Scientist: The target is a DUF3885 domain-containing protein from Paenibacillus: MNITDYLNAKFPGLSLEPPLFYGWKTAIRFELGDPELFGIDGEHYLERVYVRAAELFKALHHPEDDIVLVADAFFTKVSKGQAHKLNLYQRYIKNKKILRHIRMEMIPDDSDESDDASIDPPWYIHRYWLACKTGEIKYMPLIQAICNQDMALRPKMKHRVFFINLTQGTIFHIYDDRGCDVISVTPDTLREVYKKYNGWILEHDREAIDRVFNGKAE

The starting minibinder is: MEFILEIYYPRGFTREALKLYKELRKSNPAIRKMSLSRFIMFLKFILYKEFGRKWAGYAGFRLRFR

Here is the predicted structure of the unmutated complex.
Amino acid sequence: MNITDYLNAKFPGLSLEPPLFYGWKTAIRFELGDPELFGIDGEHYLERVYVRAAELFKALHHPEDDIVLVADAFFTKVSKGQAHKLNLYQRYIKNKKILRHIRMEMIPDDSDESDDASIDPPWYIHRYWLACKTGEIKYMPLIQAICNQDMALRPKMKHRVFFINLTQGTIFHIYDDRGCDVISVTPDTLREVYKKYNGWILEHDREAIDRVFNGKAE
Amino acid sequence: MEFILEIYYPRGFTREALKLYKELRKSNPAIRKMSLSRFIMFLKFILYKEFGRKWAGYAGFRLRFR
């Protein structure tokens, strides 16, 4: 399957990049990290992050769901080789036989409109994707690695990760330990998650989210 | 000098933090003594203290001098 064709059909006009919340009409943003604990109680800070991220993943992805696990690897022109080796699929996919189905595409990085290319040189993106069942993903260690990316913790996810759920019509992105976005083709898909995890909705964006999900039932 | 939060920055917080780290090391001996990881944790602490939960919704930041 080509993920560009899927996105054009089901999420017309979407660019698959963060923040998903501001790029799509039916979206929820959840808070993972607690500002009151950061720098004060690291153990309880991380516990909340990991618990919330895992609960949301499980609520959005059933074991038999068809998923596309997307990994973006960022590269610069620096001659020191690849900044970070791709090891996500080898590490977090249970059945190694399906890894032969990994696809790759080079994506231009349009963010090179920076003010000064000498400070912020152009990057290019290798977008990898693998279609699999949710049950093939070792999601707990994967989610923890994603949440660790900006922490002084190991292991760290060095790549940008999206969970595209083909069965449910959703895309889930944990951007780091602070929070995550989920988008859907239709609002009905997310109403149960909106209700069950309402207390975890990022308050900054709550008014906009409530307008989508407290409005008309479709 | 103040932080300005950015909603749209597809490469995310780590890239902004790295750019700031490289710039500040040029003229700040205390920053030169920090690893990138320690600087990132320090910067996250400052951003959480200044912006609280608001920062959780933003992909990046920049500095403005006044």
């Amino acid at each position: 399957m080509n993920i560009t064709d899927y996105l054009n059909a089901k999420f017309p006009g979407l660019s698959l990049e963060p923040p998903l919340f501001y790029g799509w009409k039916t979206a929820i943003r959840f808070e993972l990290g607690d500002p009151e604990l950061f720098g004060i109680d690291g153990e309880h800070y991380l516990e909340r992050v990991y618990v919330r991220a895992a609960e949301l993943f499980k609520a959005l992805h059933h074991p038999e769901d068809d998923i596309v696990l997307v990994a973006d690897a960022f590269f610069t022109k620096v001659s020191k080789g690849q900044a970070h080796k791709l090891n996500l699929y080898q590490r977090y996919i249970k059945n190694k036989k399906i890894l032969r189905h990994i696809r790759m595409e080079m994506i231009p990085d349009d963010s090179d409109e920076s003010d000064d290319a000498s400070i912020d040189p152009p990057w290019y993106i290798h977008r990898y994707w693998l279609a699999c069942k949710t049950g093939e993903i070792k999601y707990m260690p994967l989610i923890q690695a994603i949440c660790n990316q900006d922490m002084a913790l190991r292991p760290k996810m060095k790549h940008r990760v999206f969970f595209i759920n083909l069965t449910q019509g959703t895309i889930f992105h944990i951007y780091d330990d602070r929070g995550c976005d989920v988008i859907s083709v239709t609002p009905d898909t997310l109403r149960e998650v909106y209700k069950k995890y309402n207390g975890w909705i990022l308050e900054h964006d709550r008014e906009a989210i409530d307008r989508v999900f407290n409005g008309k039932a479709e | 000098m103040e932080f300005i939060l950015e909603i749209y920055y597809p490469r995310g917080f780590t890239r902004e933090a790295l750019k700031l780290y490289k710039e500040l090391r040029k003229s700040n001996p205390a920053i030169r003594k920090m690893s990138l990881s320690r600087f990132i944790m320090f910067l996250k602490f400052i951003l959480y203290k200044e912006f609280g939960r608001k920062w959780a919704g933003y992909a990046g930041f920049r500095l403005r001098f006044r």

Every structure and outcome here is a prediction, with no binding measurements behind it.

What do R15K and W55F do together in the first trial?

Colleague: They are expected to enhance affinity, and both carry forward. Binder position 15 still rests against target Trp123 but gives up its salt bridge to Asp120. The binder's Phe55 keeps tryptophan's packing and backbone hydrogen bond with target Arg178, while its Lys44 gains a salt bridge to target Asp150. This trial cannot credit either substitution separately.

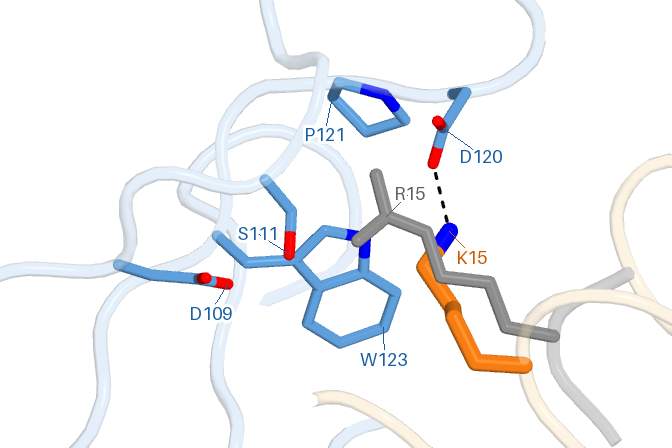
R15K, with the old side chain gray, the new one orange and target residues, including Asp120 and Trp123, blue. In every panel, a dashed line is a polar contact in that particular model; some don't hold up in repeat predictions, and the text doesn't count them.

Scientist: What about Y9K, in a binder loop?

Colleague: The modelled interaction gets stronger, so Lys9 joins the running best. Tyrosine has no lasting target contact, and lysine only grazes target Pro18, so the contacts do little to explain the gain.

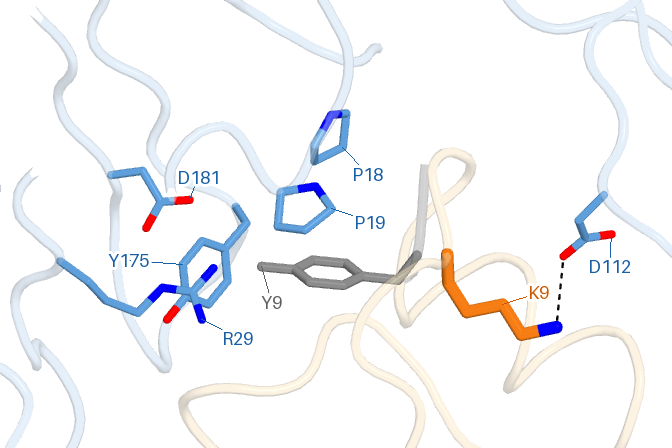
Y9K, with target residues including Pro18, Pro19 and Asp112.

Scientist: How do A56F and Y58F fare together?

Colleague: They are expected to reduce affinity greatly. In the running best, binder Ala56 and Tyr58 lie against target Leu202 and His204 and make backbone hydrogen bonds to target Tyr175 and Arg178, respectively. The variant cannot be placed reliably. Crowding at position 56 is plausible, but the missing hydroxyl could also matter.

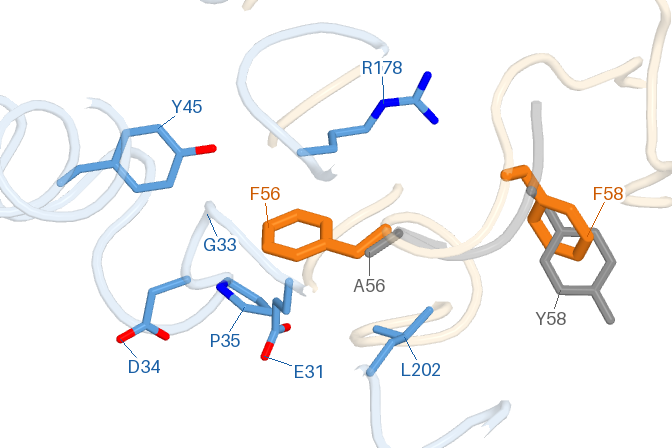
The A56F and Y58F variant, with target residues including Arg178 and Leu202.

Scientist: And G12N, in the loop before helix 1?

Colleague: The modelled interaction gets weaker. Neither residue steadily contacts the target, but nearby binder Pro10 loses its contacts with target Glu17 and Arg160, and binder Arg11 leaves target Trp123. Glycine may permit a loop shape that asparagine disfavors.

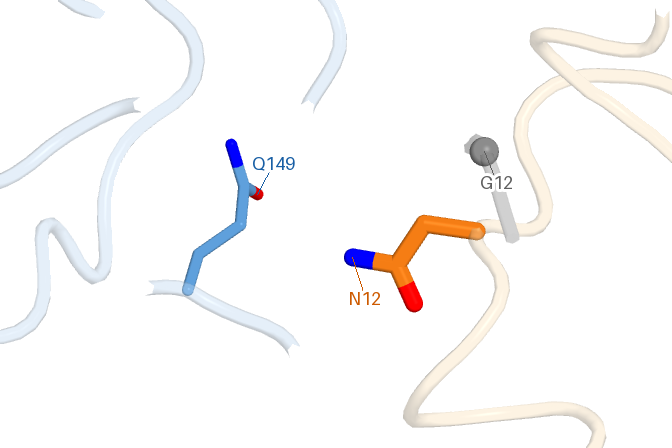
G12N, with target Gln149.

Scientist: What happens with T14S, in helix 1?

Colleague: It is expected to reduce affinity sharply. Both residues hydrogen-bond to target Asp150, and serine even adds a backbone bond. However, binder Lys44 loses its salt bridge to that aspartate. Threonine's methyl group may help hold this region in position.

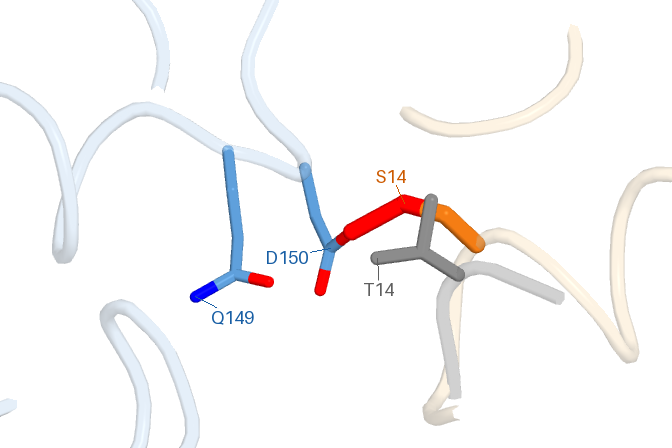
T14S, with target Gln149 and Asp150.

Scientist: What does F55L do in helix 4?

Colleague: The modelled interaction gets much weaker. Binder Phe55 lies against target Arg178 and makes a backbone hydrogen bond to it, whereas leucine yields no dependable complex. Tryptophan makes the same contacts as phenylalanine, suggesting that a flat aromatic ring suits this arginine.

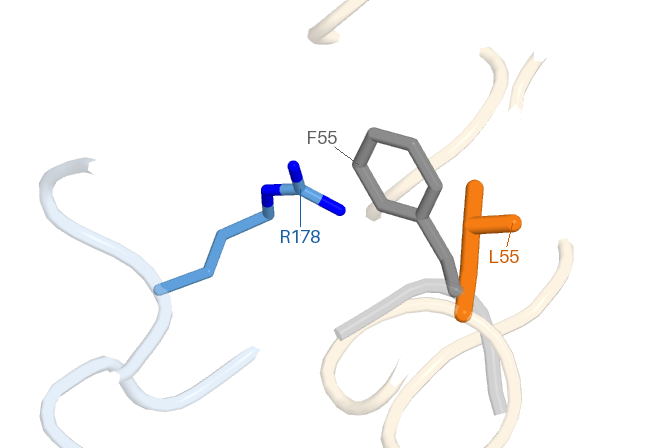
F55L, with target Arg178.

Scientist: And Y48F, in helix 3?

Colleague: This is expected to reduce affinity greatly. Either ring touches target Pro35, Phe38 and Arg178, so the direct contacts do not explain it. Binder Lys44 loses its salt bridge to target Asp150 and its packing against Arg178, so the hydroxyl may matter indirectly.

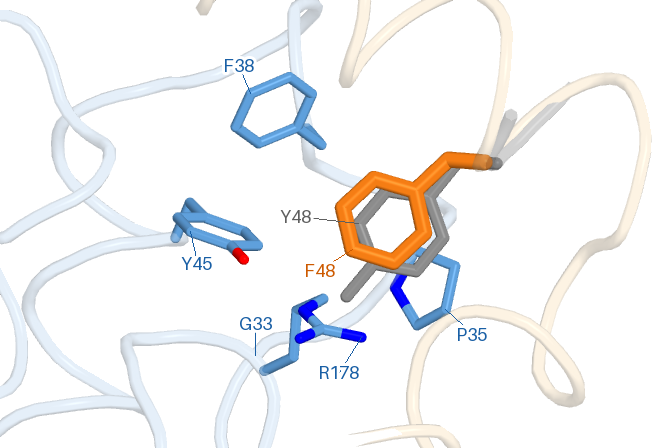
Y48F, with target residues including Pro35, Phe38, Tyr45 and Arg178.

Scientist: How does the loop substitution R11E turn out?

Colleague: The modelled interaction gets far weaker. Binder Arg11 pairs with target Asp120 and touches Phe74, Ser111 and Trp123. Of these, glutamate keeps only Phe74, and it pairs instead with target Arg160, which loses its hydrogen bond to binder Pro10's backbone. A long, positive side chain seems better suited to this acidic and aromatic patch.

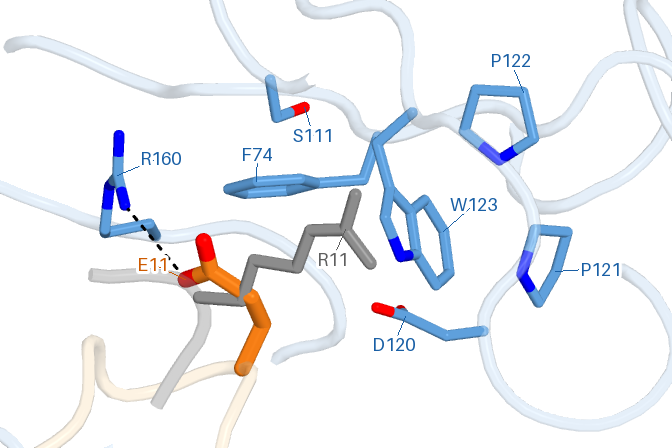
R11E, with target residues including Phe74, Asp120, Trp123 and Arg160.

Scientist: What about its neighbor, with P10K?

Colleague: Lysine is expected to reduce affinity by a wide margin. Binder Pro10 meets target Glu17 and hydrogen-bonds through its backbone to Arg160, while the variant has no trustworthy placement. Proline's rigid ring may set the loop's shape.

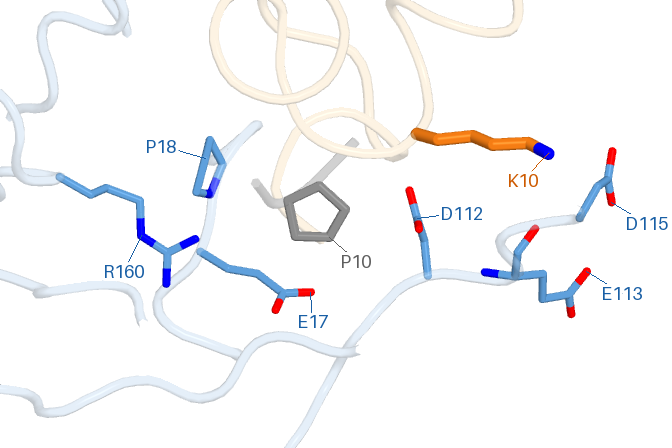
P10K laid onto the earlier design's pose, with target residues including Glu17 and Arg160.

Scientist: What does K54E do in helix 4?

Colleague: It is expected to enhance affinity, and Glu54 enters the running best. Lysine only leans against target His204, whereas glutamate also hydrogen-bonds to it, plausibly because a carboxylate can accept a bond from histidine. Binder Ser37 also gains a hydrogen bond to target Lys156, and binder Lys44 a salt bridge to target Asp176.

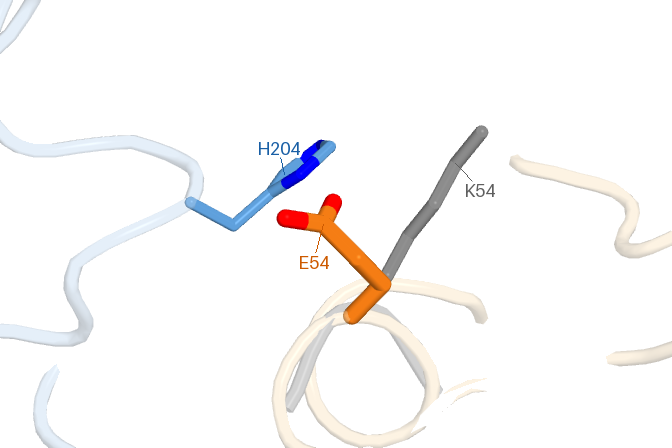
K54E, with target His204.

Scientist: And K22L, in helix 1?

Colleague: The modelled interaction gets much weaker. Binder Lys22 only brushes target Ile119, and leucine has no lasting contact. Elsewhere, binder Lys44 loses its bridge to target Asp176, but binder Tyr48 gains a hydrogen bond to target Tyr45. These mixed changes leave the size of the drop unexplained.

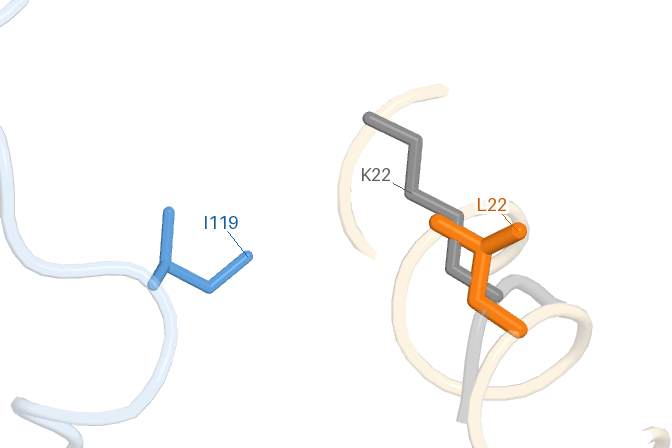
K22L, with target Ile119.

Scientist: How about K15R with L18K, in the same helix?

Colleague: Together they are expected to reduce affinity. Binder Lys15 touches target Phe74 and Trp123; arginine keeps Trp123 but trades Phe74 for a salt bridge to target Asp109. Binder position 18 has no steady contact either way, and this trial cannot separate the two effects.

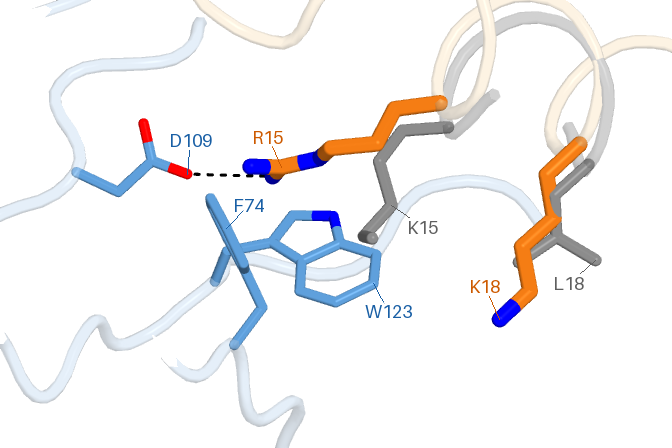
The K15R and L18K variant, with target Phe74, Asp109 and Trp123.

Scientist: What happens with P10W?

Colleague: The modelled interaction gets far weaker. Proline contacts target Glu17 and Arg160, but tryptophan, like lysine, leaves the binder's placement uncertain. The same result from such different side chains suggests that proline's backbone constraint is what matters.

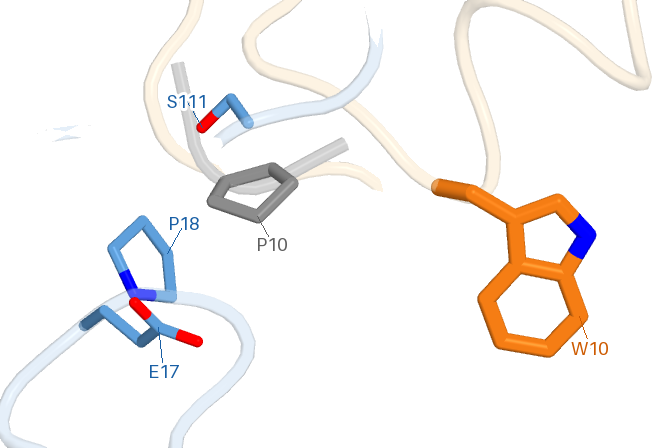
P10W laid onto the earlier design's pose, with target Glu17, Pro18 and Ser111.

Scientist: And E54I?

Colleague: Isoleucine is expected to reduce affinity sharply, and no reliable bound arrangement emerges. It cannot replace glutamate's side-chain hydrogen bond to target His204. Lysine also lacks that bond yet is tolerated, so isoleucine's nonpolar, beta-branched side chain may additionally suit this helix poorly.

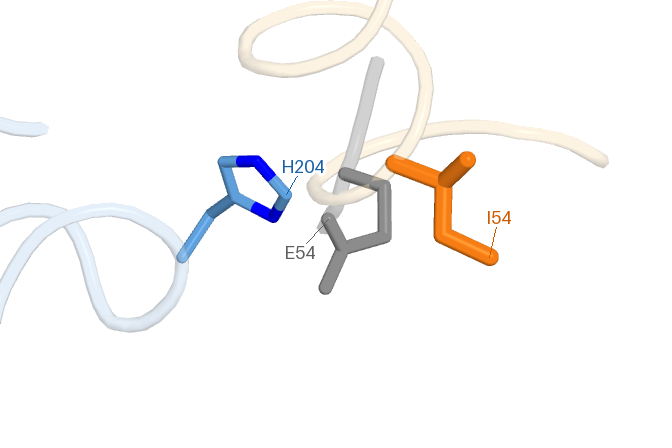
E54I, with target His204.

Scientist: What does K15R do alone?

Colleague: The modelled interaction gets much weaker. Arginine keeps target Trp123 and adds a salt bridge to Asp120 and a hydrogen bond to Pro121's backbone, but loses Phe74. Meanwhile, binder Tyr8 leaves target Pro19 and Tyr22, and binder Arg11 loses its bridge to target Asp109. The new bonds may come at the neighboring loop's expense.

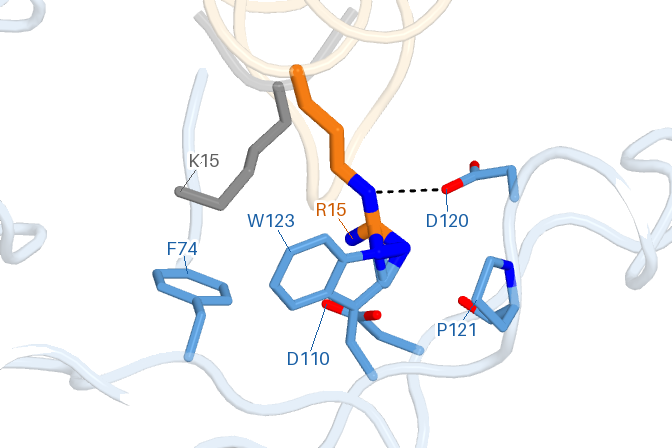
K15R, with target residues including Phe74, Asp120, Pro121 and Trp123.

Scientist: And G12N combined with K15R?

Colleague: The pair is expected to reduce affinity greatly. Binder position 12 still has no steady contact. Binder Arg15 loses target Phe74, keeps Trp123 and bonds to Asp109, Asp120 and Ser111. Binder Tyr8 again loses its packing, and Pro10 its bond to target Arg160, which fits a disturbed loop.

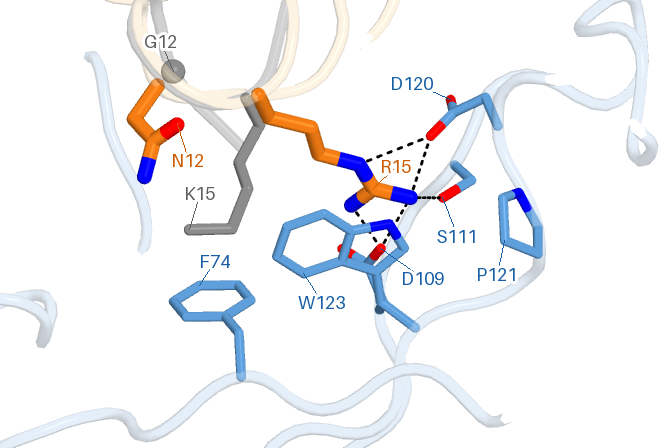
The G12N and K15R variant, with target residues including Asp109, Ser111, Asp120 and Trp123.

Scientist: Which design is best overall?

Colleague: The one carrying Y9K, R15K, K54E and W55F, whose modelled interaction is far stronger than the starting design's: MEFILEIYKPRGFTKEALKLYKELRKSNPAIRKMSLSRFIMFLKFILYKEFGREFAGYAGFRLRFR

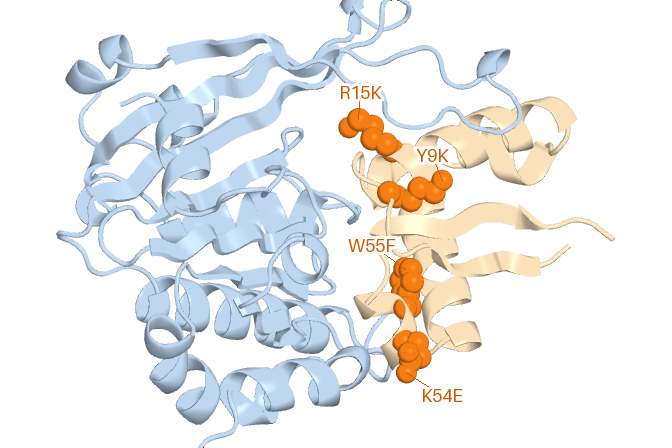
The whole final complex, with the target pale blue, the binder pale orange and side chains that differ from the start as orange spheres.

Scientist: What does this target want from a binder?

Colleague: The predictions favor positive side chains facing its acidic patches: binder Arg11 at target Asp109 and Asp120, and binder Lys44 at target Asp150, Asp176 and Asp177. They favor hydrogen bonds joining binder Thr14 and Glu54 to target Asp150 and His204. Aromatic rings supply packing, with binder Phe45 and Tyr48 around target Phe38 and binder Phe55 against target Arg178, while binder positions 55 to 58 make backbone hydrogen bonds.

Within the binder, the predictions also favor keeping Pro10, Gly12 and lysines at 9, 15 and 22. They disfavor acid at 11, aliphatic replacements at 22, 54 or 55, phenylalanines at both 56 and 58, and trimming Thr14 or Tyr48. They also disfavor arginine at 15, despite its extra polar contacts.